The target is a transcriptional regulator.

Target sequence: MAELDFDNVNMGSLFPEVDAGATLQNVTHFLSVVLPKMVRISGQSMSDLKSPSYDGMPKSQPSGNATESRIVRRLYAEEVVKRTIQAIKHCDKDCQNILDELYLQELSDTMCFMDLGFSESSYFHVWKPKALLQFADCYMLDDLHIFKKSSFDAV

Starting minibinder: DIPAEELLPFFEDMLAEYQNQIAAGRLSPEEERKNRGGASFFRNQVAKHRAILARQRAANGEQ

Folding the sequences together gives this model.
């Protein structure tokens, strides 16, 4: 039965297990490399995102002649930016502060943990990983989790 | 939102852009790291959306 076996079966053994290290790396790549690219494709700048009143909406309309593929590209980029801002706002307050300072304000790790009052050790081992994983949990456009391969998945 | 069949060509183009920059061999170590990260991300997106399309076609392929 399906009730089945929840009491007797580790759900992780029936489904791909999350690779936490790969997930942290993927989210870091997304926020540090992909997001700035999507901001530019959407016709915005990172300085627009640094504004306290920014809500994910473009402040200006795109102009010029665009092909259908350029329109899809821009629509996706706009959605990525919007969903990124929404996901950050849905994280716990300390995690939200880390993500904002590190990836929207583009501060260094050192400036971030000093400003927020974390020790260096707790920042790197606890708070930054927690913030990145919460972001992945809150980001609704795509699943940023990376899963470990298993013989079940390989079939 | 945007259908996977419209997104997949965009993701493939993005992946190719990062791969081409790496292959050109003119990047600093820091730039190479960033381009490898972008390539890694879009490789995951391509795989995901190909799987989505394969499931959609299987669901519709009995028509």
């Amino acid at each position: 039965m399906a009730e089945l076996d929840f009491d007797n079966v580790n759900m992780g053994s029936l489904f791909p297990e999350v690779d936490a290290g790969a997930t942290l790396q993927n989210v870091t790549h997304f926020l540090s490399v992909v997001l700035p690219k999507m901001v530019r494709i959407s016709g915005q700048s990172m300085s627009d995102l640094k504004s306290p009143s920014y809500d994910g909406m473009p402040k200006s309309q795109p102009s010029g002649n665009a092909t259908e593929s350029r329109i899809v590209r821009r629509l996706y980029a706009e959605e990525v930016v919007k969903r990124t801002i929404q996901a950050i706002k849905h994280c716990d307050k300390d995690c939200q502060n880390i993500l904002d300072e590190l990836y929207l304000q583009e501060l260094s790790d050192t400036m971030c943990f000093m400003d927020l009052g974390f020790s260096e050790s707790s920042y790197f081992h606890v708070w930054k990983p927690k913030a990145l994983l919460q972001f992945a949990d809150c980001y609704m456009l795509d699943d940023l989790h990376i899963f470990k391969k298993s013989s079940f998945d390989a079939v | 939102d945007i259908p996977a069949e419209e997104l997949l060509p965009f993701f493939e183009d993005m992946l190719a852009e990062y791969q081409n920059q790496i292959a050109a061999g003119r990047l600093s170590p820091e730039e190479e790291r960033k381009n490898r990260g972008g390539a890694s991300f879009f490789r995951n997106q391509v795989a995901k959306h190909r799987a989505i399309l394969a499931r959609q076609r299987a669901a519709n392929g009995e028509q």

Every structure and outcome here is a computed prediction, unconfirmed by experiment.

Problem: Up, down, or flat: predicted binding after G37A+F41V in the binder?

Solution: Down, by a lot. In the binder's second helix, Phe41 rests against the target's hydrophobic Phe30, Val34 and Leu144, while Gly37 grazes target His29. The new design cannot be placed reliably on the target, and neither mutation can be singled out. The starting binder remains the parent sequence, on which further mutations are made.

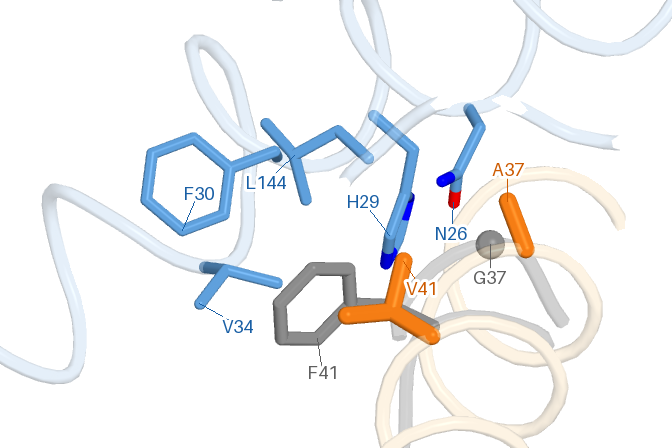
G37A+F41V near target His29, Phe30, Val34 and Leu144, with old side chains gray, new ones orange and target residues blue. Here and below, any dashes link polar atoms that lie close in one sampled model; the text follows the consensus of the predictions, so the two can differ.

Problem: Should I expect M14A+S40V to boost binding?

Solution: No, expect a steep decline. Met14, in the binder's first helix, lies against target Lys37, and binder Ser40 just reaches target His29. No dependable complex emerges after the change. Alanine may be too short to replace methionine's packing, though the valine could also be responsible.

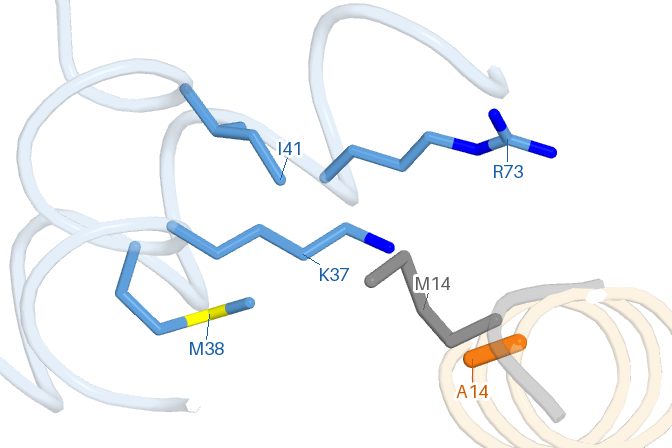
M14A near target Lys37, Met38 and Ile41.

Problem: Is F41L+K48R an upgrade?

Solution: No, a major predicted downgrade. Binder Lys48 forms a salt bridge with target Asp142 and a hydrogen bond to the backbone of target Asp143. Arginine keeps the charge and leucine keeps position 41 hydrophobic, yet the binder's placement becomes uncertain, suggesting that shape matters at one or both sites.

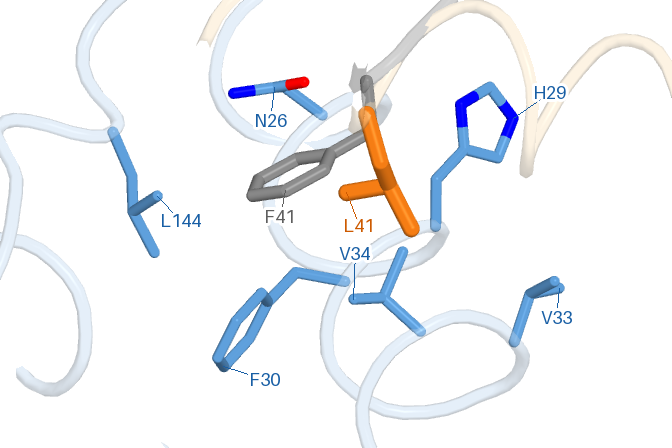
F41L, laid onto the parent sequence's pose, near target Phe30, Val34 and Leu144.

Problem: Could you tell me how predicted binding shifts, if at all, with N44D?

Solution: It hardly shifts. Asn44, in the binder's second helix, brushes target Asn26 and Ile146. Aspartate puts a negative charge near target Asp142, and binder Phe41 loses touch with target Leu144. Both look unfavorable but seem to cost little. The mutation is not kept.

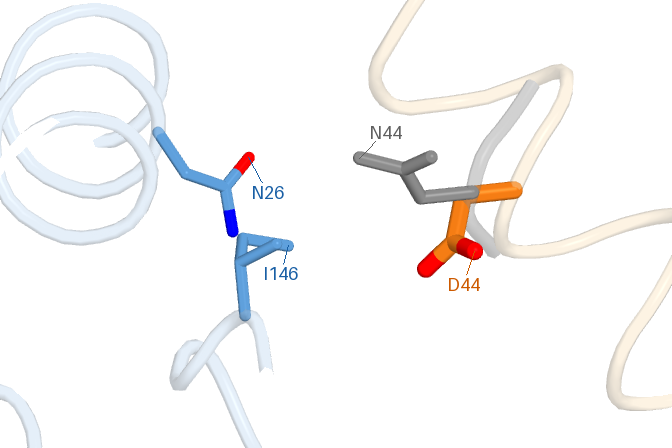
N44D beside target Asn26 and Ile146.

Problem: Up, down, or flat: modelled binding after S40M+F41N?

Solution: Sharply down. The binder gains a long side chain near target His29 and trades the Phe41 ring for a small polar amide, leaving no convincing bound arrangement. Lost hydrophobic packing may contribute, but its effect cannot be separated from that of the methionine.

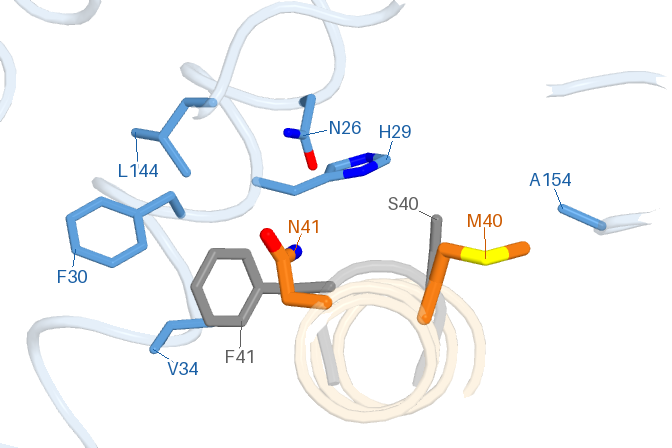
S40M+F41N near target His29, Phe30, Val34 and Leu144.

Problem: Should I expect F41L alone to boost binding?

Solution: No, expect a large decline. This mutation suffices to unsettle the modelled complex, so the earlier drop with F41L+K48R need not involve the arginine. In this parent sequence, branched leucine apparently cannot stand in for the flat ring against target Phe30, Val34 and Leu144.

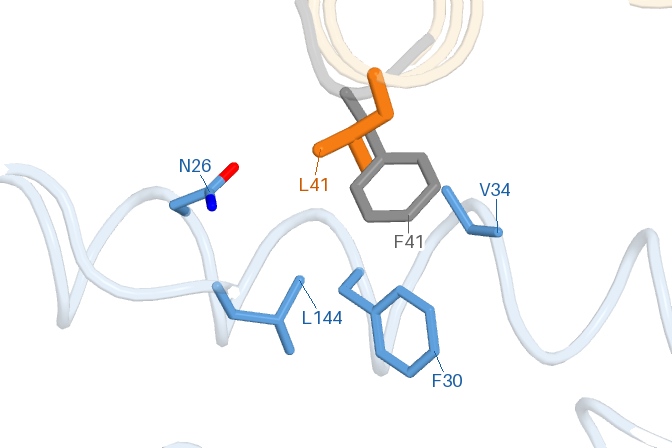
F41L beside target Phe30, Val34 and Leu144.

Problem: Is F10E+F41N an upgrade?

Solution: No, more of a predicted sidegrade, and it is not kept. Phe10, in the binder's first helix, nestles among target Met38, Arg73 and Tyr76. Glutamate instead lies against target Val72 and Arg73, forming a salt bridge with the latter, while binder Asn41 retains only target Val34. Binder Tyr18 replaces Met14 against target Lys37, and binder Phe42 reaches target Met38. The new contacts may offset the lost aromatic packing.

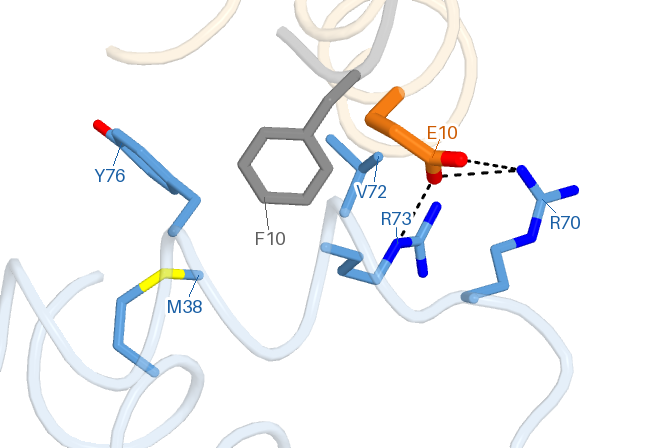
F10E among target Met38, Val72, Arg73 and Tyr76.

Problem: How does predicted binding shift, if at all, with M14W+F41N?

Solution: It shifts far downward, with no trustworthy placement. Tryptophan may be too bulky for the space binder Met14 fills beside target Lys37. Alternatively, F41N may be tolerable only with a compensating partner such as F10E.

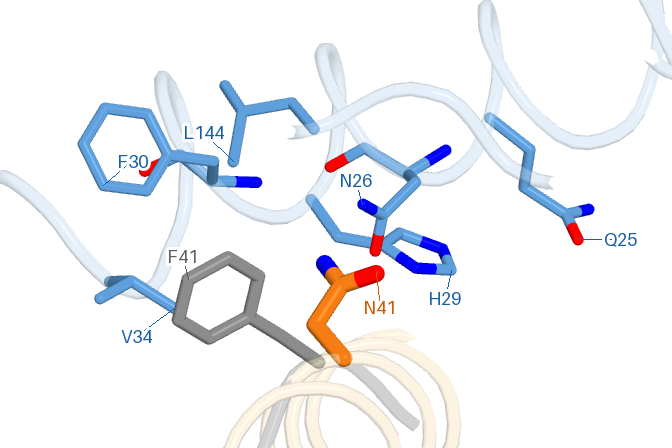
F41N, overlaid on the parent sequence's pose, near target Phe30, Val34 and Leu144.

Problem: Up, down, or flat: computed binding after I2V+S40T?

Solution: Down. Ile2, in the binder's opening loop, leans on target Leu75 and Tyr76, whereas the shorter valine meets target Val72. Binder Thr40 makes no lasting contact where serine skimmed target His29. Reduced hydrophobic cover by the loop is one plausible cause.

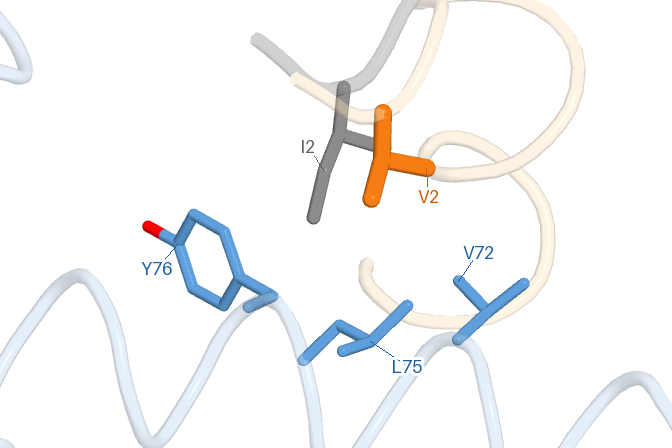
I2V near target Val72, Leu75 and Tyr76.

Problem: Should I expect H49K to boost binding?

Solution: Yes, a boost is predicted. His49, in the binder's second helix, scarcely reaches Asp142 in a target loop. Lysine, longer and more reliably positive, forms a salt bridge with it, which probably explains the gain. Binder Asn44 and Gln45 also settle against target Ile146 and Asp142, respectively. This design becomes the parent sequence.

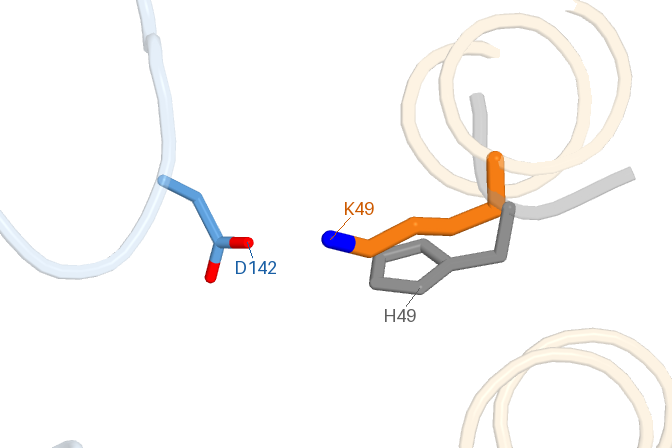
H49K beside target Asp142.

Problem: Is F10W+K34N an upgrade?

Solution: No, a large predicted downgrade. Binder Trp10 keeps phenylalanine's partners and adds target Ile41, while Asn34 in the second helix touches target Val33 as lysine did. However, binder Glu17 loses its salt bridge to target Arg73, and binder Gln45 its packing against target Asp142. These indirect losses may outweigh the bigger ring's extra reach.

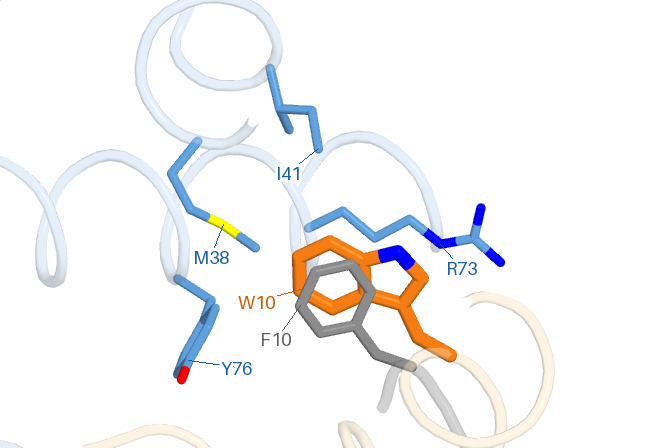
F10W among target Met38, Ile41, Arg73 and Tyr76.

Problem: Can you tell me how modelled binding shifts, if at all, with G37T+N44Y?

Solution: It shifts steeply downward. In the parent sequence, Asn44 hydrogen-bonds to target Asn26 and rests on target Ile146, and Gly37 sits close to target His29. Both mutations add bulk facing the target, so crowding is plausible, although the resulting complex is too uncertain to show it.

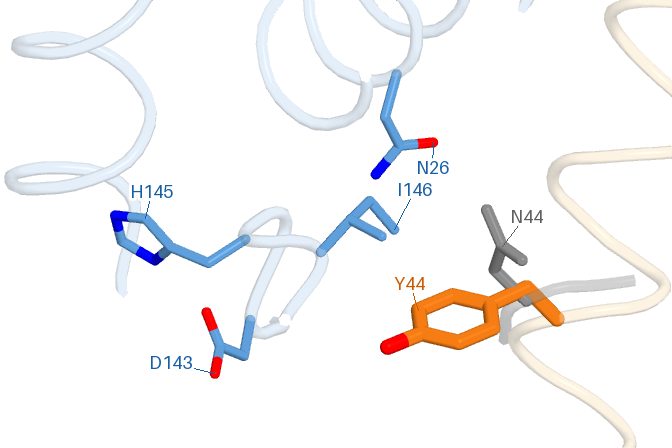
N44Y near target Asn26, His145 and Ile146.

Problem: Up, down, or flat: predicted binding after R55D?

Solution: Flat. Position 55, late in the binder's second helix, has no persistent target contact with either side chain, which probably explains why reversing its charge matters little. Binder Glu6 comes near the similarly charged target Glu68 without evident cost. The parent sequence stays unchanged.

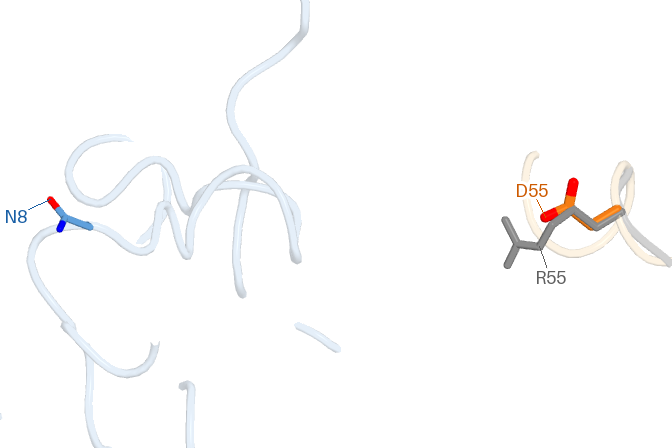
R55D shown with target Asn8.

Problem: Should I expect N20D+F41V to boost binding?

Solution: Yes, a boost is expected. Binder Val41 keeps target Phe30 and Val34 and exchanges Leu144 for His29, while position 20 in the first helix stays off the interface. Binder Met14 gains target Ile41. Binder Gln45 moves its hydrogen bond from target Asp142 to the Asp143 backbone, and binder Lys48 swaps its bond to that backbone for a salt bridge with Asp143.

Valine may let the helix reseat, but its share of the gain is not isolated. Since F41V fared badly alongside G37A in the starting binder, context appears to matter. Both mutations join the parent sequence.

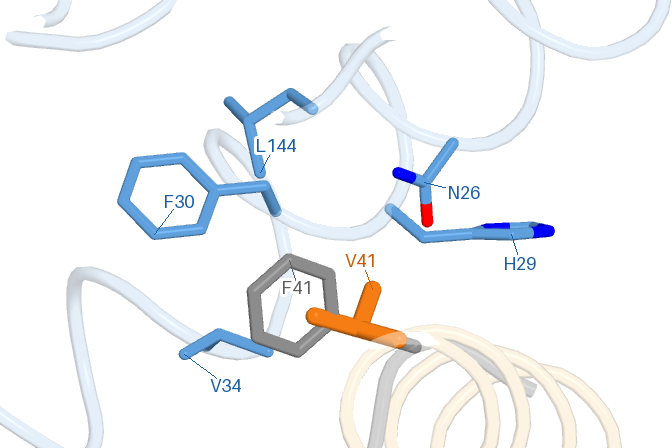
F41V near target His29, Phe30, Val34 and Leu144.

Problem: Is D13E+A39V an upgrade?

Solution: No, a severe predicted downgrade. Neither original binder residue holds a target contact. Glu13 in the first helix gains a salt bridge to target Arg73, while Val39 in the second gains nothing. Binder Lys48 regains the target's Asp143 backbone, and binder Asn44 loses its hydrogen bond to target Asn26. These mixed changes do not explain so large a drop.

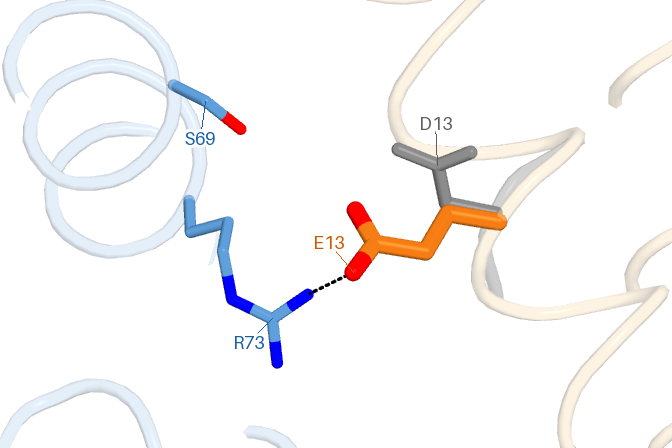
D13E near target Ser69 and Arg73.

Problem: How does computed binding shift, if at all, with E6H+K34Y?

Solution: It shifts strongly downward. In the binder's first helix, His6 gives up glutamate's faint contact with target Val72. Binder Tyr34 still meets target Val33, and binder Lys48 recovers its hydrogen bond to the target's Asp143 backbone. The contacts offer no clear cause.

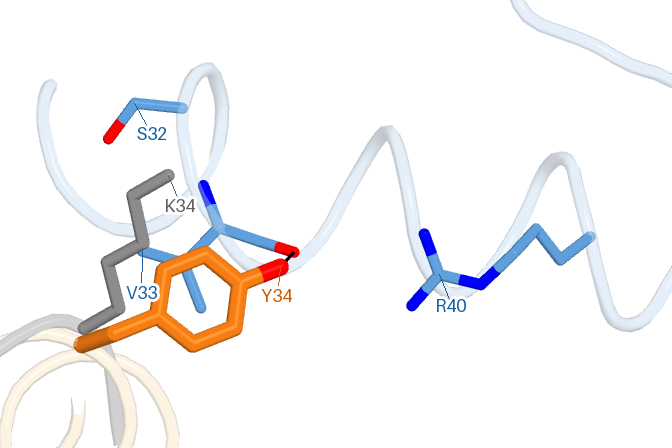
K34Y near target Ser32, Val33 and Arg40.

Problem: Up, down, or flat: predicted binding after F11N+G37A?

Solution: Up. In the binder's first helix, Phe11 lay against target Tyr76, whereas Asn11 only skims target Asp142. Binder Ala37 sets its methyl group against target His29, which glycine hardly reached. In the binder's opening loop, Asp1 gains a salt bridge to target Arg83, and Ile2 leaves target Leu75 for Glu79 and Leu141. The gain could come from these loop contacts, from alanine's packing and preference for helices, or from both. The pair is carried forward.

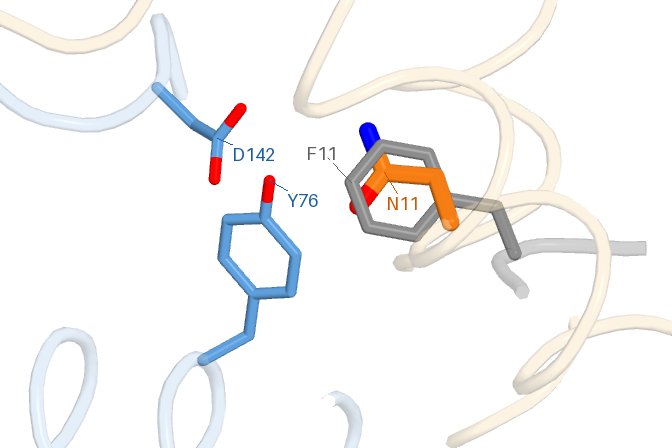
F11N near target Tyr76 and Asp142.

Problem: Should I expect M14A+G38L to boost binding?

Solution: No, expect a sharp decline. Binder Met14 now spans target Lys37, Met38 and Ile41, while Gly38 in the second helix lies close to target Val33 and Val34. Alanine may leave a hollow and leucine may crowd the interface, but there is no reliable complex in which to check either idea.

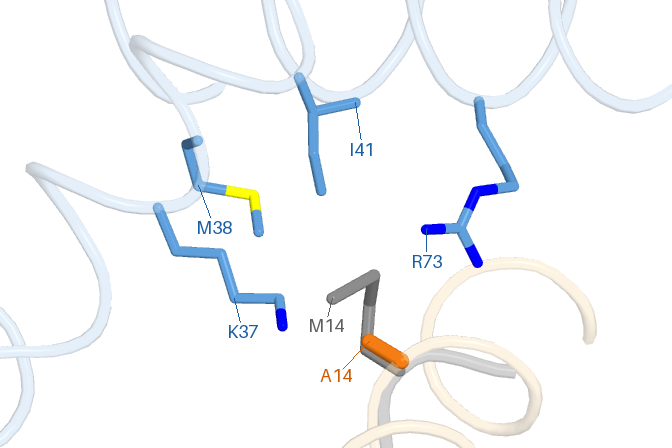
M14A, laid onto the parent sequence's pose, near target Lys37, Met38 and Ile41.

Problem: Is K34F an upgrade?

Solution: No, a large predicted downgrade. Binder Lys34 lies along target Val33, and with phenylalanine the binder finds no well-defined position. Designs carrying asparagine or tyrosine here also fell, although each had another mutation. The site may suit lysine's combination of a flexible hydrocarbon stem and a charged tip.

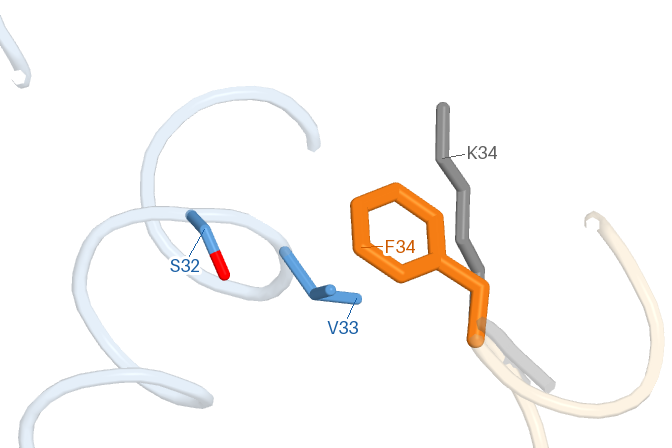
K34F, overlaid on the parent sequence's pose, beside target Ser32 and Val33.

The best design overall carries F11N+N20D+G37A+F41V+H49K. It is predicted to bind far better than the starting binder, and its interface is modelled with confidence.

Final sequence: DIPAEELLPFNEDMLAEYQDQIAAGRLSPEEERKNRAGASVFRNQVAKKRAILARQRAANGEQ

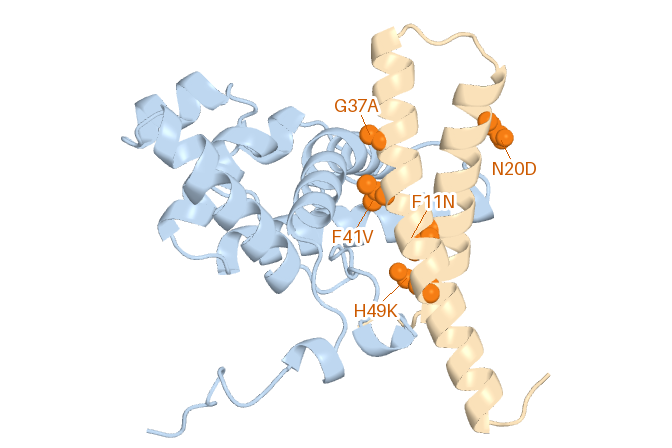
The final complex, with the target pale blue, the binder pale orange and side chains that differ from the start as orange spheres.

The predictions favor a binder that covers the target's helices with well-fitted hydrophobic side chains. Binder Ile2, Leu7 and Phe10 gather around target Tyr76, and the long, flexible Met14 covers target Lys37, Met38 and Ile41. Aromatic binder residues add support, Tyr18 against target Lys37 and Phe42 against target Val34 and Met38. The small Ala37 and Val41 suit the patch formed by target His29, Phe30 and Val34, but depend on context: the same pair fares very poorly in the starting binder.

Around this core, the predictions favor complementary charges and hydrogen bonds. Binder Lys48, Lys49 and Gln45 engage the target's acidic loop at Asp142 and Asp143, and binder Asn44 bonds to target Asn26. Acidic binder residues meet the basic sites, Glu17 pairing with target Lys37 and Arg73, and Asp1 with target Arg83.

The predictions argue against phenylalanine in place of binder Lys34 and, at least in the starting binder, leucine at position 41. Less certainly, because these mutations come in pairs, they disfavor replacing Met14, shortening Ile2, enlarging Phe10, or adding much bulk at binder positions 37, 38, 40 and 44.